Minibinder design against Hydrogenobacter NifW

The binder covers a largely helical surface of the nitrogenase-stabilizing/protective protein NifW from Hydrogenobacter, where hydrophobic side chains lie among charged ones. All complexes described here are models, and the binding outcomes drawn from them are predictions rather than measurements.

Target sequence: MGILEELQRLKDAEDFFDYFGIDYDERVVKPYRLHILKKFSLYVKEIFESQKELDDEKLRIMLKEGLKKAYETFLTSNPIKERVFKVHKDTMPLRDDGKKV

Starting binder, 94 residues: MSIEEILEELIEAFENGDADRFVSILREIFEEDKNSDAALYFINMALYSNEDFEDEKLTSFIDGMMFNAYIGGLDEEEVFSELLEVIREHIRRR

The predicted pose of the binder on its target:
């Protein structure tokens, strides 16, 4: 069974961290669960679209780093909360990472 | 509307079983921002961080659904639409 199929059988975000043996702080994961999942899922999608012939070991390494990067986005700053506060306080919107429309 | 006012409206809709109202508020946030980040923040605050509404089965289902939807080729808008339908059904069955 391939690594993607193994990931697709997992139930929740914590299972992904456990699958890769990544330590995490529940206080970061709980409020940003959906954002971490979105970011990780997009990394996984990019990896599989661009790396169609990777062996499983290289694939596992890339996927683990993707989850680490998704999680680490929320360790030292609160960019989502800051944007939400700006948007709904000062009228809006501030785009997350894209160009202004 | 302030963050507190948006959360209060979401909580009220959920308490009243008004699934369509709950979902429409989140849809408006998405359409205004042209991405899901703010709407996801409000979902976490209203449902996941609210002890009165917390539901571990819903949380696990949504986590898996989002991952599998993106892997299955859906874009952000399509994934967000599926998320809203899962939430709508959850509220209606509750």

Helices 3 and 4 of the binder make most of the initial contacts. Each variant is built on and compared with the parent, the best design so far. Residues belong to the binder unless marked as the target's.

1. F42L+G73S. F42, in helix 3, packs against target V84, while loop residue G73 grazes target K45. On a quick pass, the prediction is that the pair hurts binding. L42 has no steady contact, S73 still only grazes, and T59 and E76 lose some packing. Leucine may be too short to replace the ring. The parent stays.

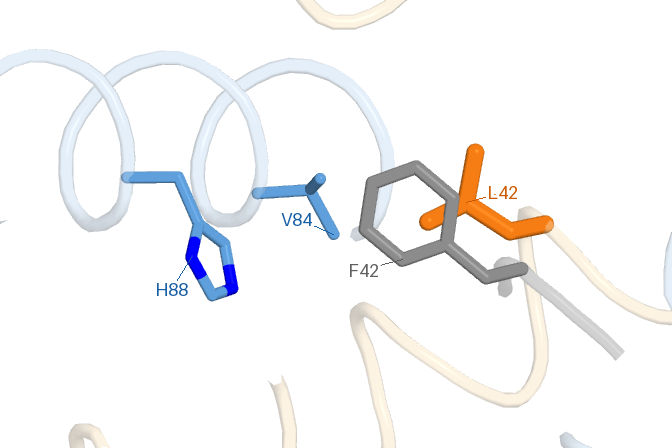
F42L beside target V84 and H88, with the old side chain gray, the new one orange and target residues blue. Only one of the repeated predictions is pictured each time, with dashes for its possible hydrogen bonds; the text counts only contacts that most of the models share.

2. Y48D+L74R. Y48, in helix 3, rests on target R33 and L34, and loop residue L74 makes a backbone hydrogen bond to target K45. The predicted binding outlook is negative. The binder shifts, D48 forms a salt bridge with target K30, and R74 finds no lasting partner. The new ion pair probably does not repay the lost packing and hydrogen bond. Neither substitution is kept.

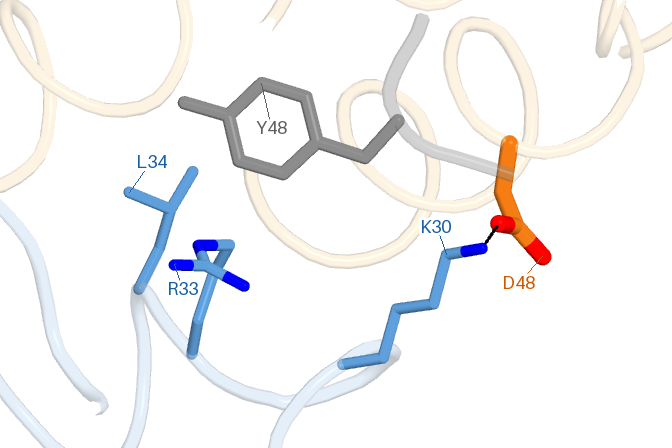
Y48D with target K30, R33 and L34.

3. S2G+F67M. S2, near the N-terminus, brushes target H88. F67, in helix 4, sits among target L7, Q8, F16, F40, S41 and V44. The pair leaves the modelled hold on the target far looser. G2 makes no steady contact, and M67 retains only target F16 and F40. A slim, flexible methionine likely fills this pocket less well than a ring. The parent stays.

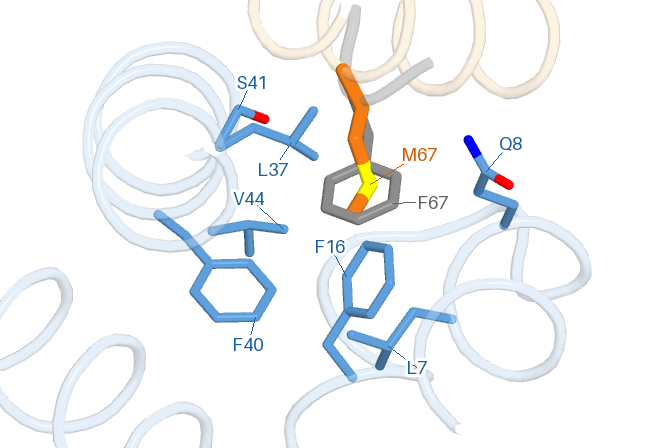
F67M among target L7, Q8, F16, F40, S41 and V44.

4. Y41S+Y70T. Y41, in helix 3, packs on target K81 and V84; Y70, in helix 4, lies across target K38, S41 and L42. Carrying both, the binder is predicted to attach more firmly. S41 hydrogen-bonds to target H35, T70 hydrogen-bonds to target S41, and I62 gains target L34, while I3, D37 and F42 give up packing on target F85, I80 and V84. Small hydroxyl side chains may let the helices seat better, though neither is tested alone. This variant becomes the parent.

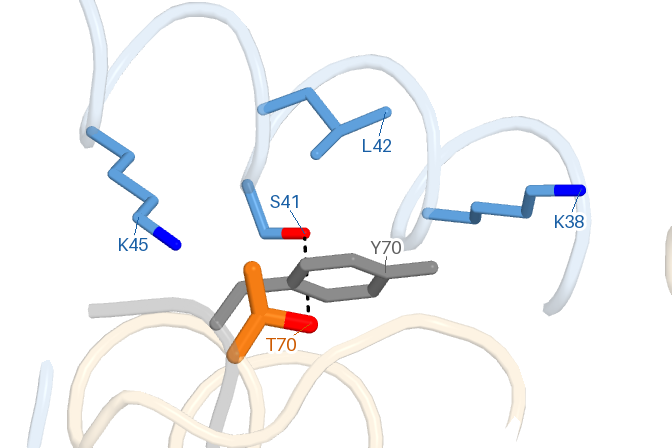
Y70T with target K38, S41, L42 and K45.

5. D33Q+Y48D. D33, in helix 2, hardly reaches target K86, and Y48 covers target R33 and L34. The predicted effect on binding is unfavorable. In a shifted pose, Q33 only skims target L94 and D48 has no steady partner. This echoes variant 2, suggesting that the tyrosine's packing matters. The parent is retained.

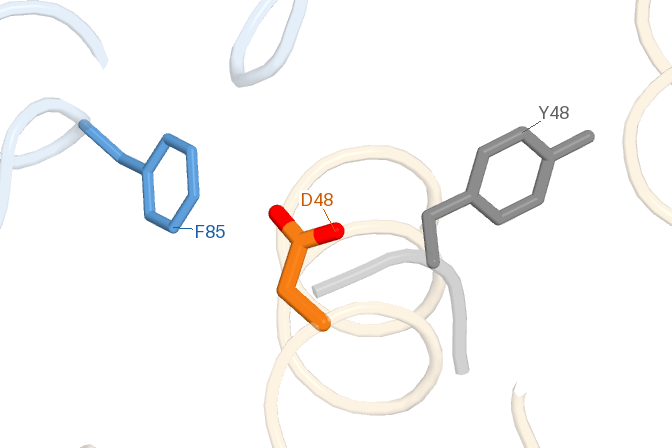
Y48D near target F85, with the old binder laid onto the new pose.

6. I43T+D63Q. I43, in helix 3, packs on target L34. D63, in helix 4, forms a salt bridge with target R33, hydrogen-bonds to the backbone of target A13 and packs on target L37, but lies near the like charges of target D12 and E14. The expected effect on affinity is strongly detrimental. No reliable pose emerges, so the new contacts are unknown. Losing either hydrophobic cover or the salt bridge could be responsible. Both substitutions are dropped.

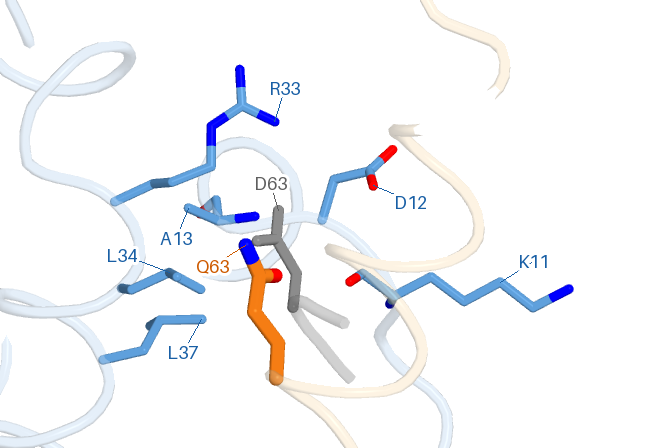
D63Q with target D12, A13, R33 and L37.

7. T59I+D63Q. T59, in helix 4, packs on target R33, the salt-bridge partner of D63. At first pass, the pair seems binding-neutral in the model. The pose shifts, and I59 still rests on that arginine. Q63 loses the salt bridge but keeps the backbone bond and adds a hydrogen bond to target D12, so relief of repulsion may offset the loss. This points to I43T as the likelier problem in variant 6, unless T59I compensates here. The parent stays.

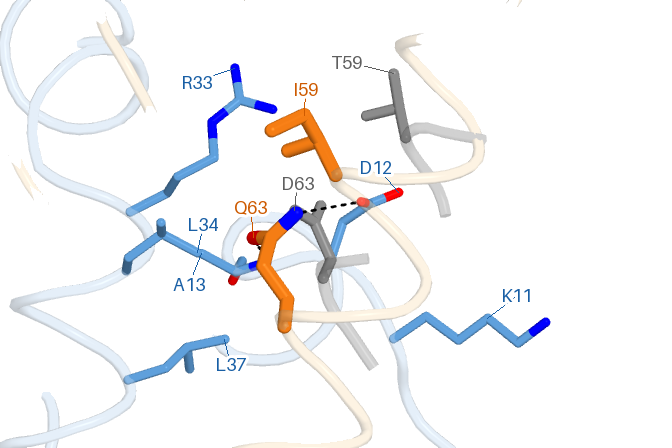
T59I and D63Q with target D12, A13, R33 and L37.

8. F67Y+N68D. F67 fills the pocket around target F16 and F40, and its neighbor N68 hydrogen-bonds to the backbone of target Q8. The computed outlook for binding is sharply negative. Y67 loses target V44, D68 loses the hydrogen bond, and the contacts of T70 and I71 thin out. The added hydroxyl probably suits a nonpolar pocket poorly, and aspartate cannot donate to a backbone carbonyl as asparagine can. Neither is carried forward.

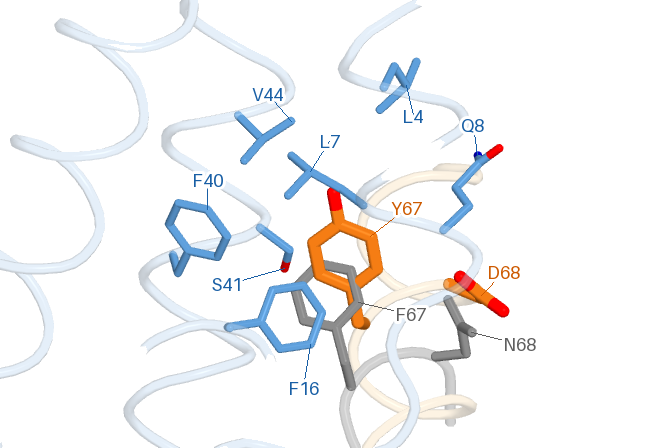
F67Y and N68D with target L4, Q8, F16, F40 and V44.

9. L40A+E76A. L40, in helix 3, packs on target L34 and H35, while E76, in helix 5, pairs with target K38. These substitutions leave the predicted grip much looser. The model cannot place the binder with confidence. The alanines remove both hydrophobic bulk and a complementary charge, and either loss could matter. The parent stands.

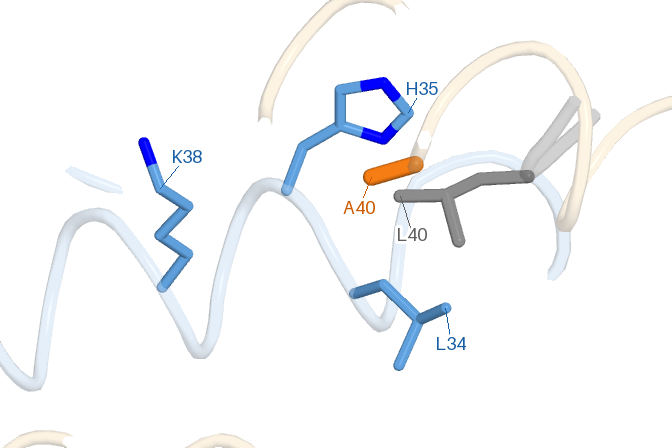
L40A with target L34, H35 and K38.

10. A38D+E76D. A38, in helix 3, has no regular target contact; E76 both packs on target K38 and forms a salt bridge with it. With this pair, the binder is expected to attach less firmly. D38 gains a salt bridge to target R83, and D76 keeps its own but loses the packing. The binder shifts and T70 loses its hydrogen bond, which may outweigh the added ion pair. The parent stays.

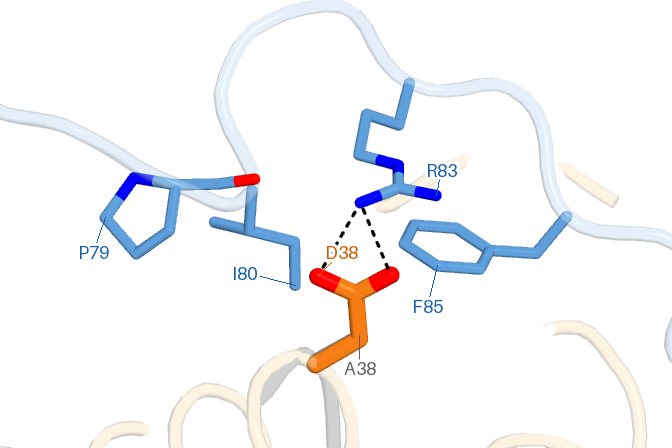
A38D near target I80, R83 and F85, with the old binder laid onto the new pose.

11. F67Y+E76D. F67 reaches across its pocket to target V44, and E76 lies against target K38. The modelled effect on binding is strongly unfavorable. D76 keeps the salt bridge, but Y67 again loses target V44 and I71 loses target L4. Since E76D accompanies a smaller decline in variant 10, the tyrosine is the main suspect. The variant is set aside.

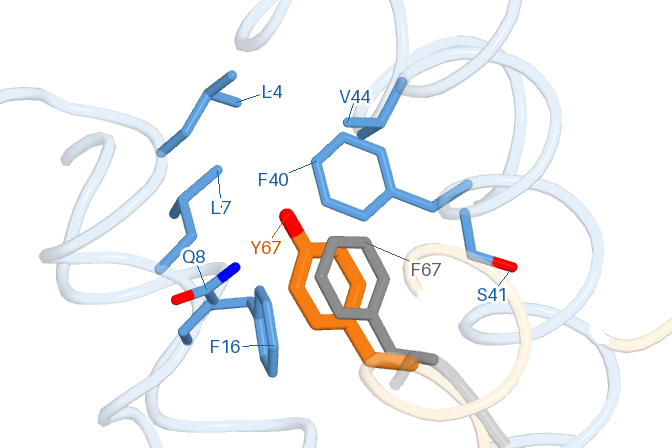
F67Y among target L7, F16, F40 and V44.

12. I29E+N44D. I29, in helix 2, makes no steady target contact. N44, in helix 3, packs on target P31 and L34 and hydrogen-bonds to that proline's backbone. The predicted effect on affinity is severely detrimental. The pose moves, D44 trades its bond for one to target H35, and T70 loses its hydrogen bond. A charge beside nonpolar residues may be costly, though E29, still away from the target, could disturb the binder's fold. The parent is unchanged.

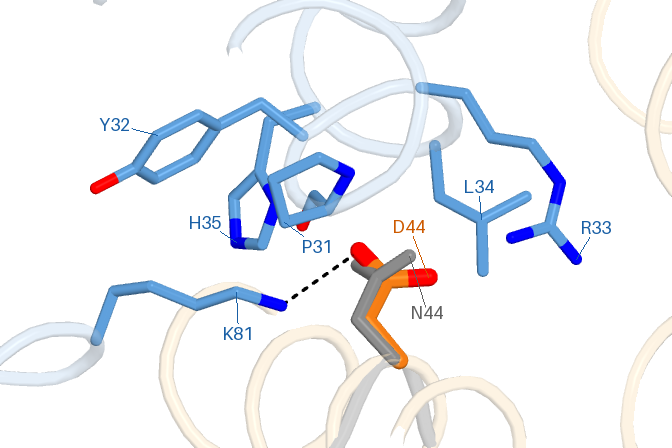
N44D with target P31, L34 and H35, the old binder laid onto the new pose.

13. D37N+L40S. D37, in helix 3, makes a salt bridge to target K38 and a backbone hydrogen bond to target H35; L40 covers target L34 and H35. A quick look at the prediction suggests the pair hurts binding badly. No dependable pose is found. As in variant 9, L40 shrinks while target K38 loses an acidic partner, so the two likely causes remain entangled. The parent stays.

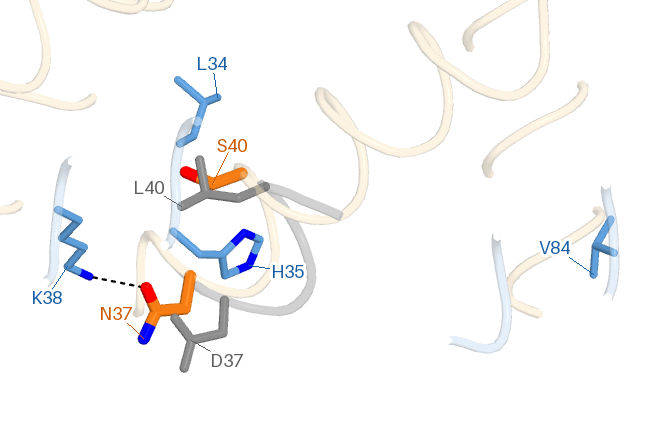
D37N and L40S with target L34, H35 and K38.

14. S36W+I71F. S36, in helix 3, hydrogen-bonds to target K38, and I71, in helix 4, packs on target L4 and V44. The modelled binding outlook is very negative. W36 replaces the bond with packing, and F71 extends to target K45 and F48, but T59 loses target R33 and T70 loses its hydrogen bond. The larger rings may keep neighboring residues from seating well. Neither is kept.

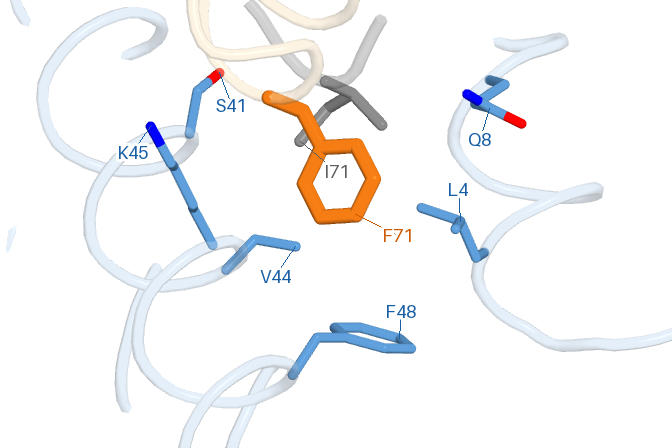
I71F with target L4, V44, K45 and F48.

15. D33Y+N44V. D33 just grazes target K86, while N44 packs on target P31 and L34 and bonds to the proline's backbone. The pair leaves the predicted hold tighter. In a shifted pose, Y33 packs on target V87 and H88 and hydrogen-bonds to the histidine. V44 keeps the packing without the hydrogen bond. The added aromatic contact and a better nonpolar match are both plausible causes. This variant becomes the parent.

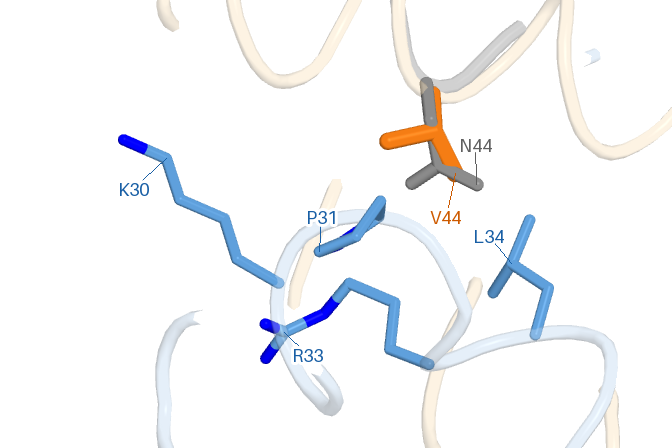
N44V with target P31, R33 and L34, the old binder laid onto the new pose.

16. V44E+I71L. V44 sits on target P31 and L34, and I71 on target L4 and V44. Carrying these substitutions, the binder is predicted to attach less firmly. The pose shifts, and E44 hydrogen-bonds to the backbone of target L34 and H35. L71 exchanges target L4 for target K45, and F67 also loses target L4. The new bonds may not repay burying a charge, consistent with variant 12, though the lost packing could also count. The parent stays.

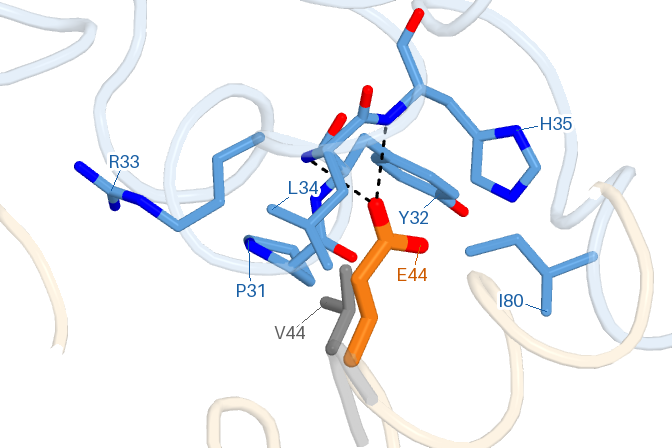
V44E with target P31, Y32, L34 and H35, the old binder laid onto the new pose.

The best design overall is variant 15, carrying D33Y+Y41S+N44V+Y70T. It is predicted to bind better than the starting design, with a confidently modelled interface.

Final binder: MSIEEILEELIEAFENGDADRFVSILREIFEEYKNSDAALSFIVMALYSNEDFEDEKLTSFIDGMMFNATIGGLDEEEVFSELLEVIREHIRRR

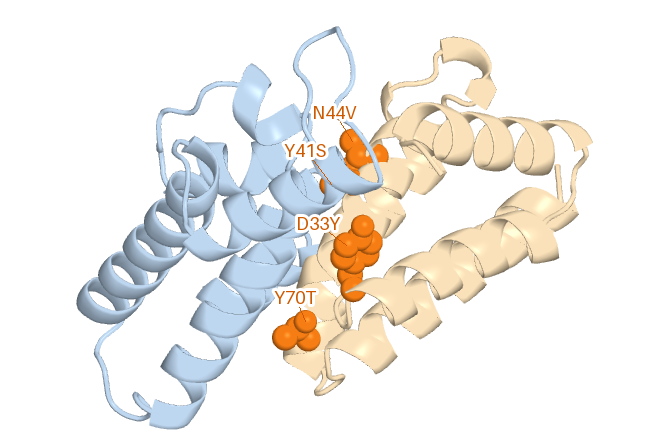
The final complex, with the target pale blue, the binder pale orange and side chains that differ from the start as orange spheres.

The predictions favor a binder anchored on two hydrophobic sites. The pocket lined by target L7, F16, F40 and V44 prefers F67 to methionine or tyrosine, with I71 alongside. The patch around target L34 favors cover from L40, I43, V44 and Y48, supported by I62 and M66.

Around these sites, the favored designs keep S36, D37 and E76 on target K38 and N68 on the backbone of target Q8. They place small hydroxyl side chains at 41 and 70, facing target H35 and S41, and tyrosine at 33 against target V87 and H88. Position 63 appears to accept aspartate or, alongside I59, glutamine.

The models argue against acids at 44 or 48, small or polar replacements at 40 or 43, and bulky rings at 36 and 71 together. An extra salt bridge or a wider contact patch does not by itself improve predicted binding. Because all substitutions come in pairs, these preferences for individual positions remain inferences.